# Binder replacements against a Varroa cyclic nucleotide-binding domain-containing protein

An arginine stands beside a patch of leucines and aromatic rings on the target, a cyclic nucleotide-binding domain-containing protein from Varroa. A 63-residue helical minibinder covers both the charge and the patch. All complexes here are computer models, and all outcomes are predicted rather than measured.

Target sequence: MIIPLPSSWQRVERSLGMDDIPDLHYDRSALFEDALNPETDTDADKLKKAPRKTFYERRMLLRTMKLHPEPFFRNDKVYEDVKDFLFERRYRAGDLVFEQGNPGYHFYIIDSGDFDVIKDGVAIYRYHNKGTFGSRSLYRRTERVATIKAVTVGKLWELDCRSIRRYLARKSYLINTGELVEYKYCAVL

Starting binder sequence: MTEEEIQERKKRLEKRLEKLIEKANNAFFILILFDVIEILEEASEKSLDAIERIVEKLEKMQQ

This is the structural model for those sequences.
């Protein structure tokens, strides 16, 4: 299935000078084909099946995002939706959340429990019942710079950062077709 | 430019791009900014000039 990008988007991208970046692979059709393909739309199906968050969980997650150093989580147009990509994960003492050197795809918000940050075999920091880690993966695949290990029983909220680009592509398309009304301003460029 | 100067310029551009993401008014512009941030880490010196021009245009639109 091939979905051509709207000509208005191509004009905006050209007027910004996106074509002038020698290193950019500019063909975004594959991203939109993946995001809109019903056969690969499993992330949307997971969202339909995800348990509702309690009032307490919702409040904690939204507050954590609004106070987070990473500016994306504070964007007023998307932060409510991004909360719905956070899925509960539970850990036993001794479990590894991820290992130093491995590819990183997930961002985490700590709900409860203690977690060690281990770098080069040395525990250098301990989270206690709050905090976040893994935001380096938001924009691109990164190598984990440390191991995260559960010290106690713990509960994390896990975001697969790869889903964010698909979400943004889908939302952009729906706004452009008039199926979603949240962004009424098409910025005039 | 030295490699150290290139890395310092990338850090400044990344901070400007992050500010643009926080204020972006729709998902299309957020997606553009994600694309630009993604390539910035390994961008050549020539790409930095083009990226800075994009950043300047987007900053004017948000003023």

That arginine, target Arg165, forms salt bridges with Asp35 and Glu38 on binder helix 2, while binder Leu31 and Phe34 cover the nonpolar surface nearby. Helix 1 lies against target Pro71 and Phe72, and helix 3 follows the target from Ser15 to Ile21. Each mutant is compared with the parent sequence, the best design up to that point.

## Asn25Glu and Ile39Tyr

The Asn25Glu, Ile39Tyr mutant has higher predicted affinity than the parent sequence. Binder loop residue 25 only grazes target Lys77 before and after, and Tyr39 on helix 2 rests on target Ile21 and Leu24, as isoleucine does. The contacts leave the gain unexplained. Both replacements carry forward.

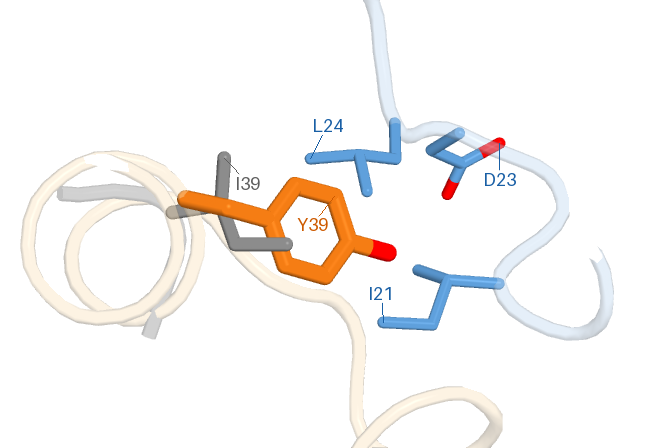
Ile39Tyr near target Ile21, Asp23 and Leu24, with the old side chain gray, the new one orange and target residues blue. Throughout, dashed lines are the polar contacts of just the one model drawn; some don't hold up in repeat predictions, and the text doesn't count them.

## Glu22Arg and Val36Ala

Swapped into the parent sequence, Glu22Arg and Val36Ala severely impair predicted binding, and no reliable complex emerges. In the parent, Glu22 on helix 1 pairs with target Arg74, and Val36 on helix 2 touches target Met18. Charge repulsion and reduced nonpolar contact could each contribute. Neither is kept.

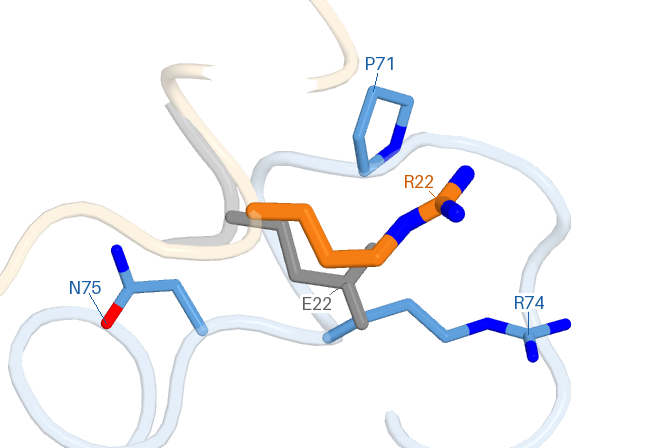
Glu22Arg beside target Pro71, Arg74 and Asn75.

## Phe34Tyr, Ser47Thr and Ala50Lys

Under Phe34Tyr, Ser47Thr and Ala50Lys, modelled affinity drops steeply, so the parent stands. Binder Phe34 nestles among target Phe72, Tyr139, Ile164 and Leu168, whereas the two helix 3 positions hardly reach the target. Burying a hydroxyl may be costly, but the mutant's placement is too uncertain to confirm this.

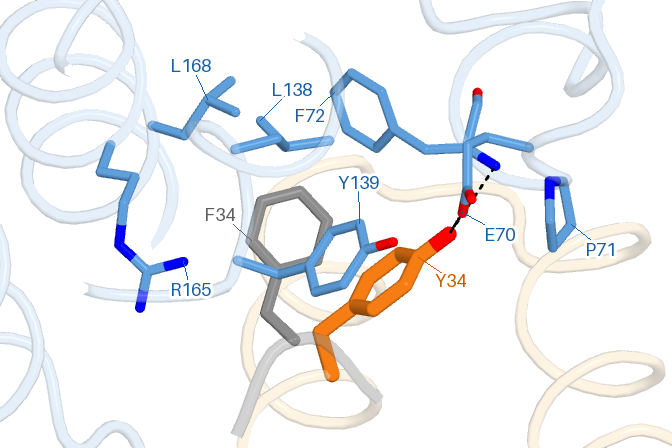
Phe34Tyr among target Phe72, Tyr139, Arg165 and Leu168.

## Ala24Lys and Leu58Phe

The Ala24Lys, Leu58Phe mutant is predicted to perform far worse than the parent sequence and is dropped. Binder loop residue 24 keeps its backbone hydrogen bond to target Asn75, and residue 58 on helix 3 stays on target Leu16. Elsewhere, binder Glu22 loses its bond to target Asn75, and binder Ile30 leaves target Phe72 and Val78. These changes do not clearly explain so large a loss.

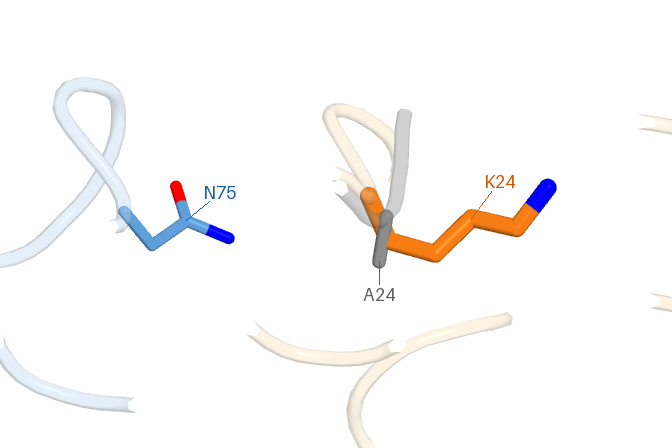
Ala24Lys next to target Asn75.

## Glu18Arg and Ile21Glu

Applied to the parent sequence, Glu18Arg and Ile21Glu strongly disfavor computed binding, leaving no trustworthy pose. On helix 1, Arg18 might relieve repulsion from target Glu70, but Glu21 puts a charge where isoleucine covers target Phe72 and Tyr139. The latter seems the likelier problem, though it is not isolated. Both are discarded.

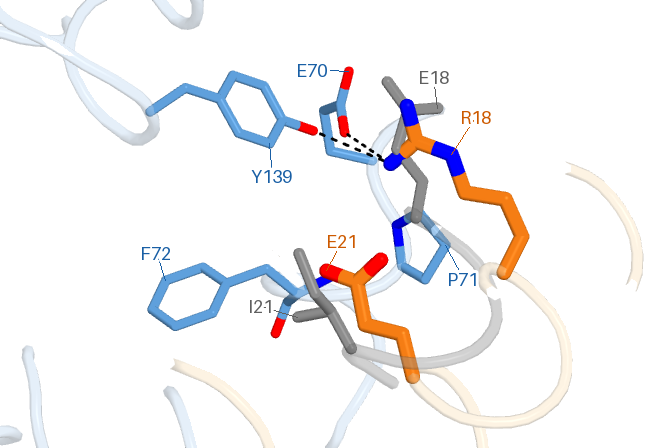
Ile21Glu and Glu18Arg with target Glu70, Pro71, Phe72 and Tyr139.

## Glu38Leu and Glu41Asp

The Glu38Leu, Glu41Asp mutant has lower predicted affinity than the parent sequence and is set aside. On helix 2, Asp41 preserves the salt bridge to target Arg140. Binder Leu38 touches target Tyr26 and Arg140 but gives up the bridge to Arg165, a plausible source of the decline.

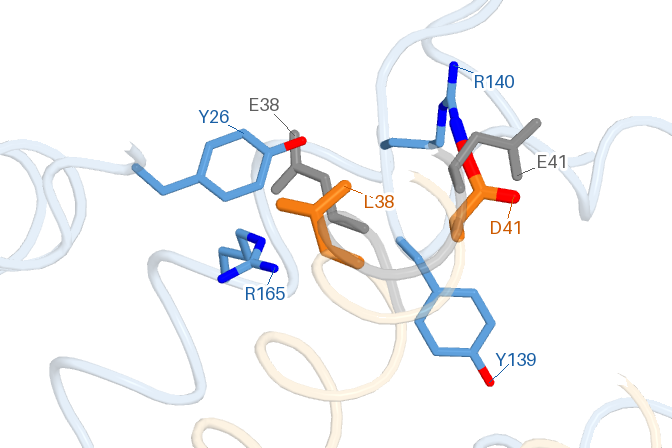
Glu38Leu and Glu41Asp near target Tyr26, Arg140 and Arg165.

## Ala27Val and Leu58Phe

Introduced into the parent sequence, Ala27Val and Leu58Phe boost predicted binding, and both are kept. Val27 on helix 2 retains target Leu168 and Lys171 and adds Ile175, suggesting useful extra nonpolar coverage. Binder Phe58 stays on target Leu16, now joined by binder Met61. Both Phe58 and the same lost Ile30 contacts recur from the Ala24Lys mutant, which points to the lysine as that mutant's likely liability.

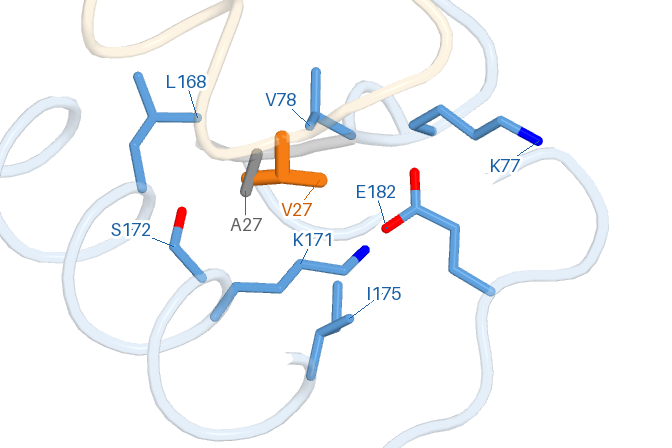
Ala27Val beside target Leu168, Lys171 and Ile175.

## Ile21Ala, Ile37Met and Tyr39Ile

With Ile21Ala, Ile37Met and Tyr39Ile, expected affinity falls sharply, and the binder cannot be placed reliably. In the parent, binder Ile21 and Ile37 both touch target Tyr139, and binder Tyr39 now hydrogen-bonds to the backbone of target Pro22. Disturbed packing and the missing hydroxyl may both matter. The parent is retained.

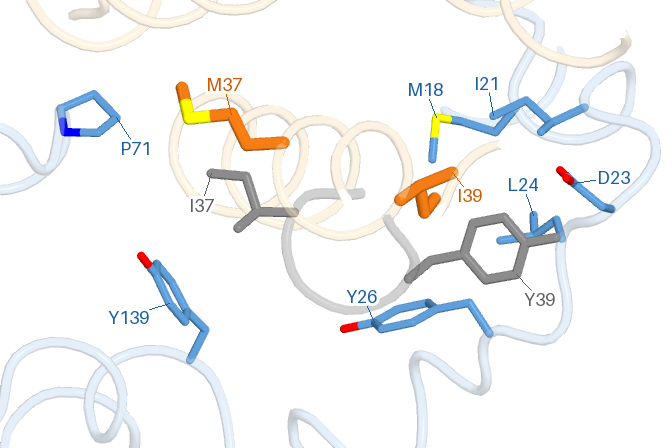
Tyr39Ile and Ile37Met with target Ile21, Asp23, Leu24 and Tyr139.

## Ala24Glu, Val27Leu and Glu41Asp

Against the target, the Ala24Glu, Val27Leu, Glu41Asp mutant is predicted to outperform the parent sequence, and all three replacements carry forward. Binder Leu27 trades target Ile175 for Ser172, while binder Asp41 lies against target Arg140 and keeps the salt bridge. Binder Glu24 retains the backbone bond to target Asn75, and its charge may suit a region bearing target Arg74 and Lys77. No single replacement can take the credit.

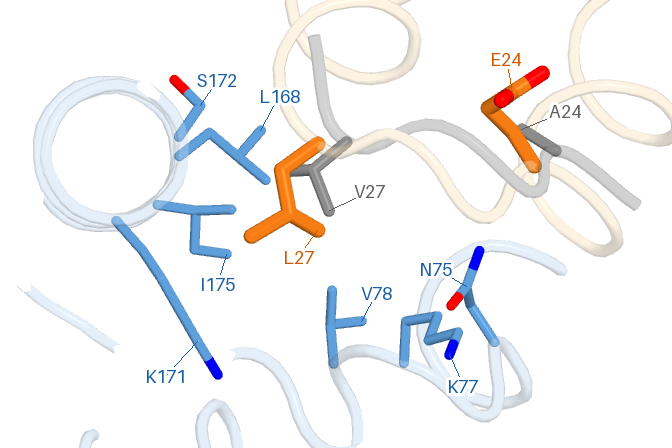
Val27Leu and Ala24Glu near target Asn75, Lys77, Leu168 and Ser172.

## Phe28Ala and Ala50Pro

Together, Phe28Ala and Ala50Pro heavily disfavor modelled binding, so the parent sequence stays. Phe28 on helix 2 spans target Trp9, Glu13 and Arg28, while alanine reaches only Trp9. Binder Pro50 adds contact with target Ile21 but may distort helix 3. Either the missing ring or backbone strain could be responsible.

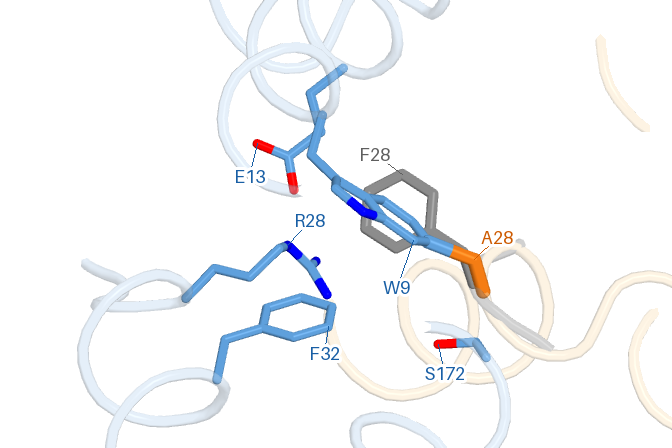
Phe28Ala beside target Trp9, Glu13 and Arg28.

## Phe28Met, Glu38Leu and Lys57Val

The Phe28Met, Glu38Leu, Lys57Val mutant has far lower predicted affinity than the parent sequence and is rejected. It removes the ring on target Trp9, an acid paired with target Arg165, and the helix 3 lysine that bonds to the backbone of target Ser15. These losses may add up, though there is no dependable pose to inspect.

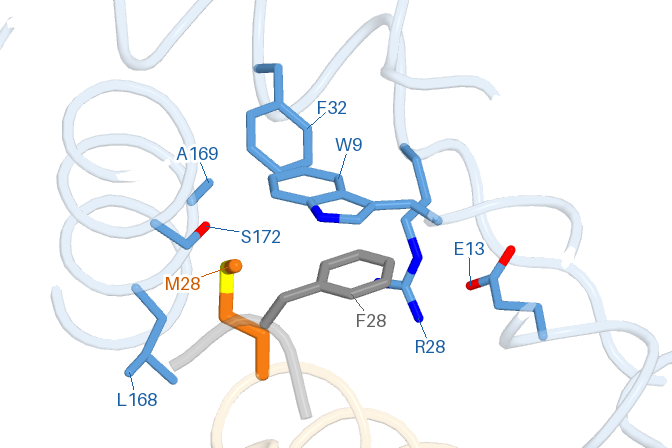
Phe28Met, laid onto the parent's pose, with target Trp9, Glu13 and Arg28.

## Leu27Trp, Ile30Pro and Ile32Leu

Swapped into the parent sequence, Leu27Trp, Ile30Pro and Ile32Leu greatly weaken predicted binding and leave the pose unresolved. The parent's Leu27 and Ile30 meet target Leu168, and its Ile32 meets target Met18. Proline could disrupt helix 2, and tryptophan may be too bulky. None is kept.

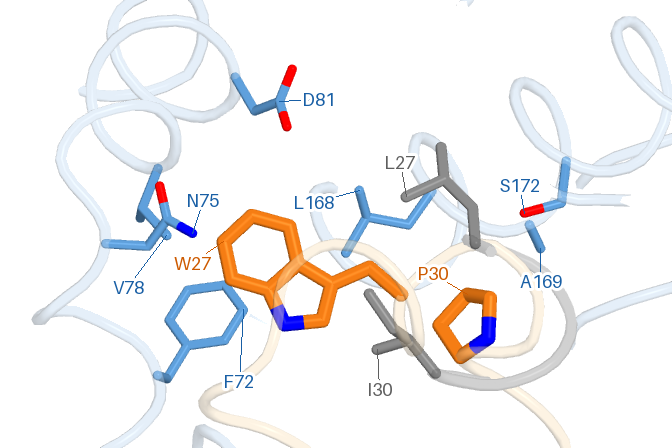
Leu27Trp and Ile30Pro among target Phe72, Val78, Leu168 and Ser172.

## Leu27Ile, Asp35Asn and Val36Lys

Under Leu27Ile, Asp35Asn and Val36Lys, computed affinity moves far downward, and the parent remains. The binder shifts, its Ile27 now touching target Val78 and Leu168. Its neutral Asn35 forfeits the salt bridges to target Arg28 and Arg165, while its Lys36 leaves target Met18 and pairs with target Asp27. The new bridge apparently cannot offset those losses.

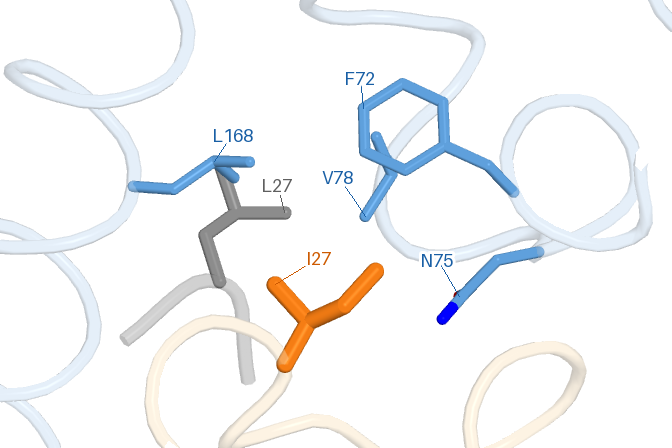
Leu27Ile, with the old binder laid onto the new pose, near target Val78 and Leu168.

## Phe34Tyr and Lys57Arg

The Phe34Tyr, Lys57Arg mutant is predicted to fare worse than the parent sequence and is not adopted. The binder repositions as its Tyr34 hydrogen-bonds to target Glu70 and the Phe72 backbone, leaving target Ile164, Arg165 and Leu168. Binder Arg57 bonds to the backbone of target Leu16 instead of Ser15. Both Tyr34 mutants are consistent with a pocket unsuited to a hydroxyl.

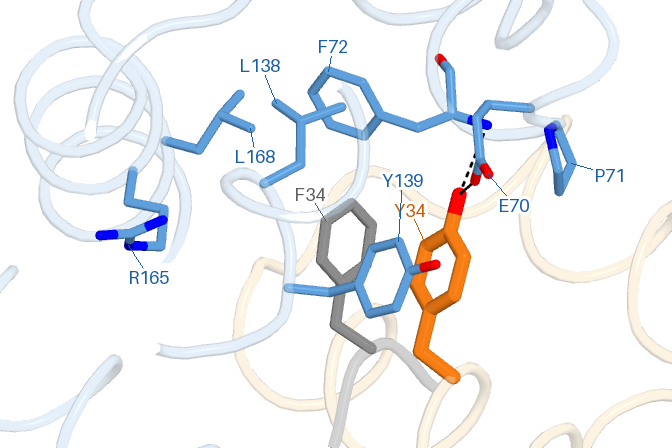
Phe34Tyr with target Glu70, Pro71, Phe72 and Tyr139.

## Phe28Leu and Tyr39Leu

Applied to the parent sequence, Phe28Leu and Tyr39Leu disfavor predicted binding and are dropped. Binder Leu28 keeps only target Trp9, and binder Leu39 exchanges target Ile21 and Leu24 for Tyr26. Leucine may cover these surfaces less well than a ring does.

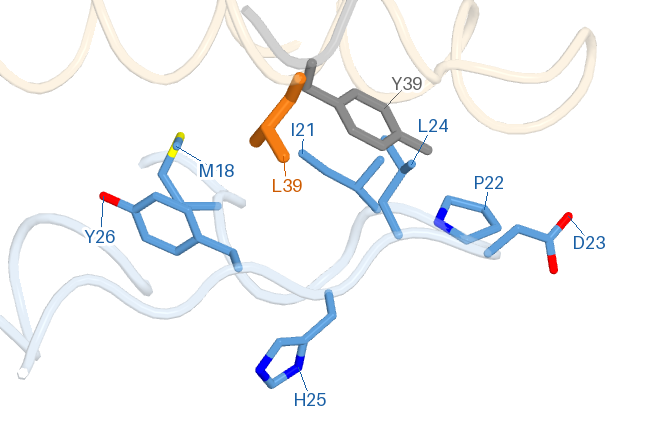
Tyr39Leu near target Ile21, Leu24 and Tyr26.

## Glu22Asp, Leu31Met and Tyr39Trp

The Glu22Asp, Leu31Met, Tyr39Trp mutant has much lower expected affinity than the parent sequence, lacks a credible pose and is discarded. In the parent, binder Leu31 fits among target Leu31, Phe32, Leu168 and Ala169, where shape may be critical. A shorter reach toward target Arg74 or excess bulk at binder position 39 could also contribute.

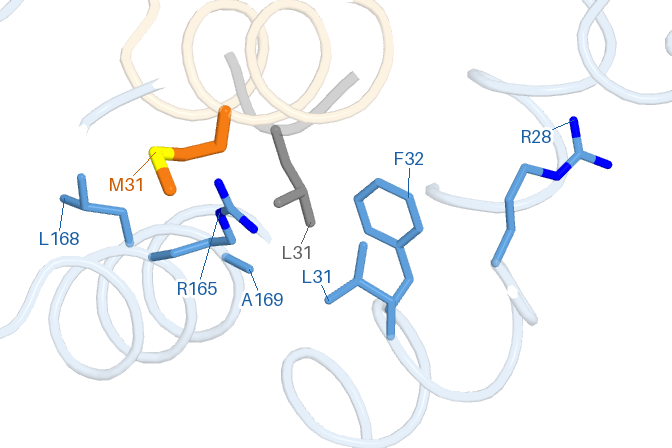
Leu31Met among target Leu31, Phe32, Leu168 and Ala169.

## The resulting design and the target's preferences

The best design carries Ala24Glu, Asn25Glu, Ala27Leu, Ile39Tyr, Glu41Asp and Leu58Phe. It is predicted to bind far better than the starting binder, with a confidently modelled interface.

Final binder sequence: MTEEEIQERKKRLEKRLEKLIEKEENLFFILILFDVIEYLDEASEKSLDAIERIVEKFEKMQQ

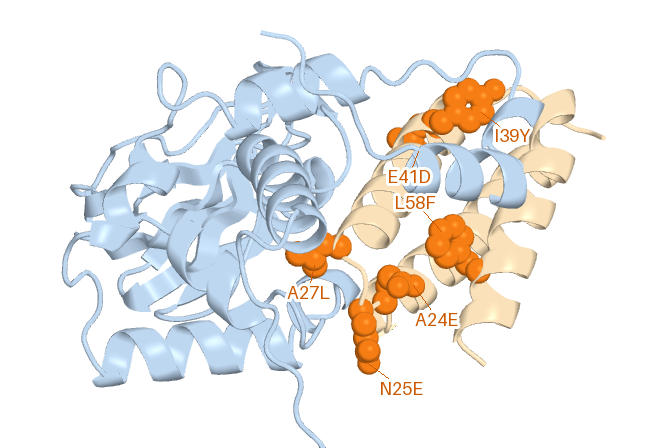
The final complex, with the target pale blue, the binder pale orange and side chains that differ from the start as orange spheres.

Because the replacements come in groups, preferences at single positions are inferences. The predictions favor a nonpolar face on binder helix 2, with Leu31 and Phe34 at its center, Phe28 against target Trp9, valine or leucine at 27, and tyrosine at 39. They also favor acids facing the target's arginines: Asp35 for Arg28 and Arg165, Glu38 for Arg165, Asp41 or Glu41 for Arg140, and Glu22 for Arg74. On the flanks, they favor keeping binder Ile21 on target Phe72 and Tyr139, and a large nonpolar residue at 58 over target Leu16.

The predictions argue against combinations that neutralize or reverse those acids, put lysine at binder position 24, shrink Phe28, add polarity at 21 or 34, or place proline within the binder's helices.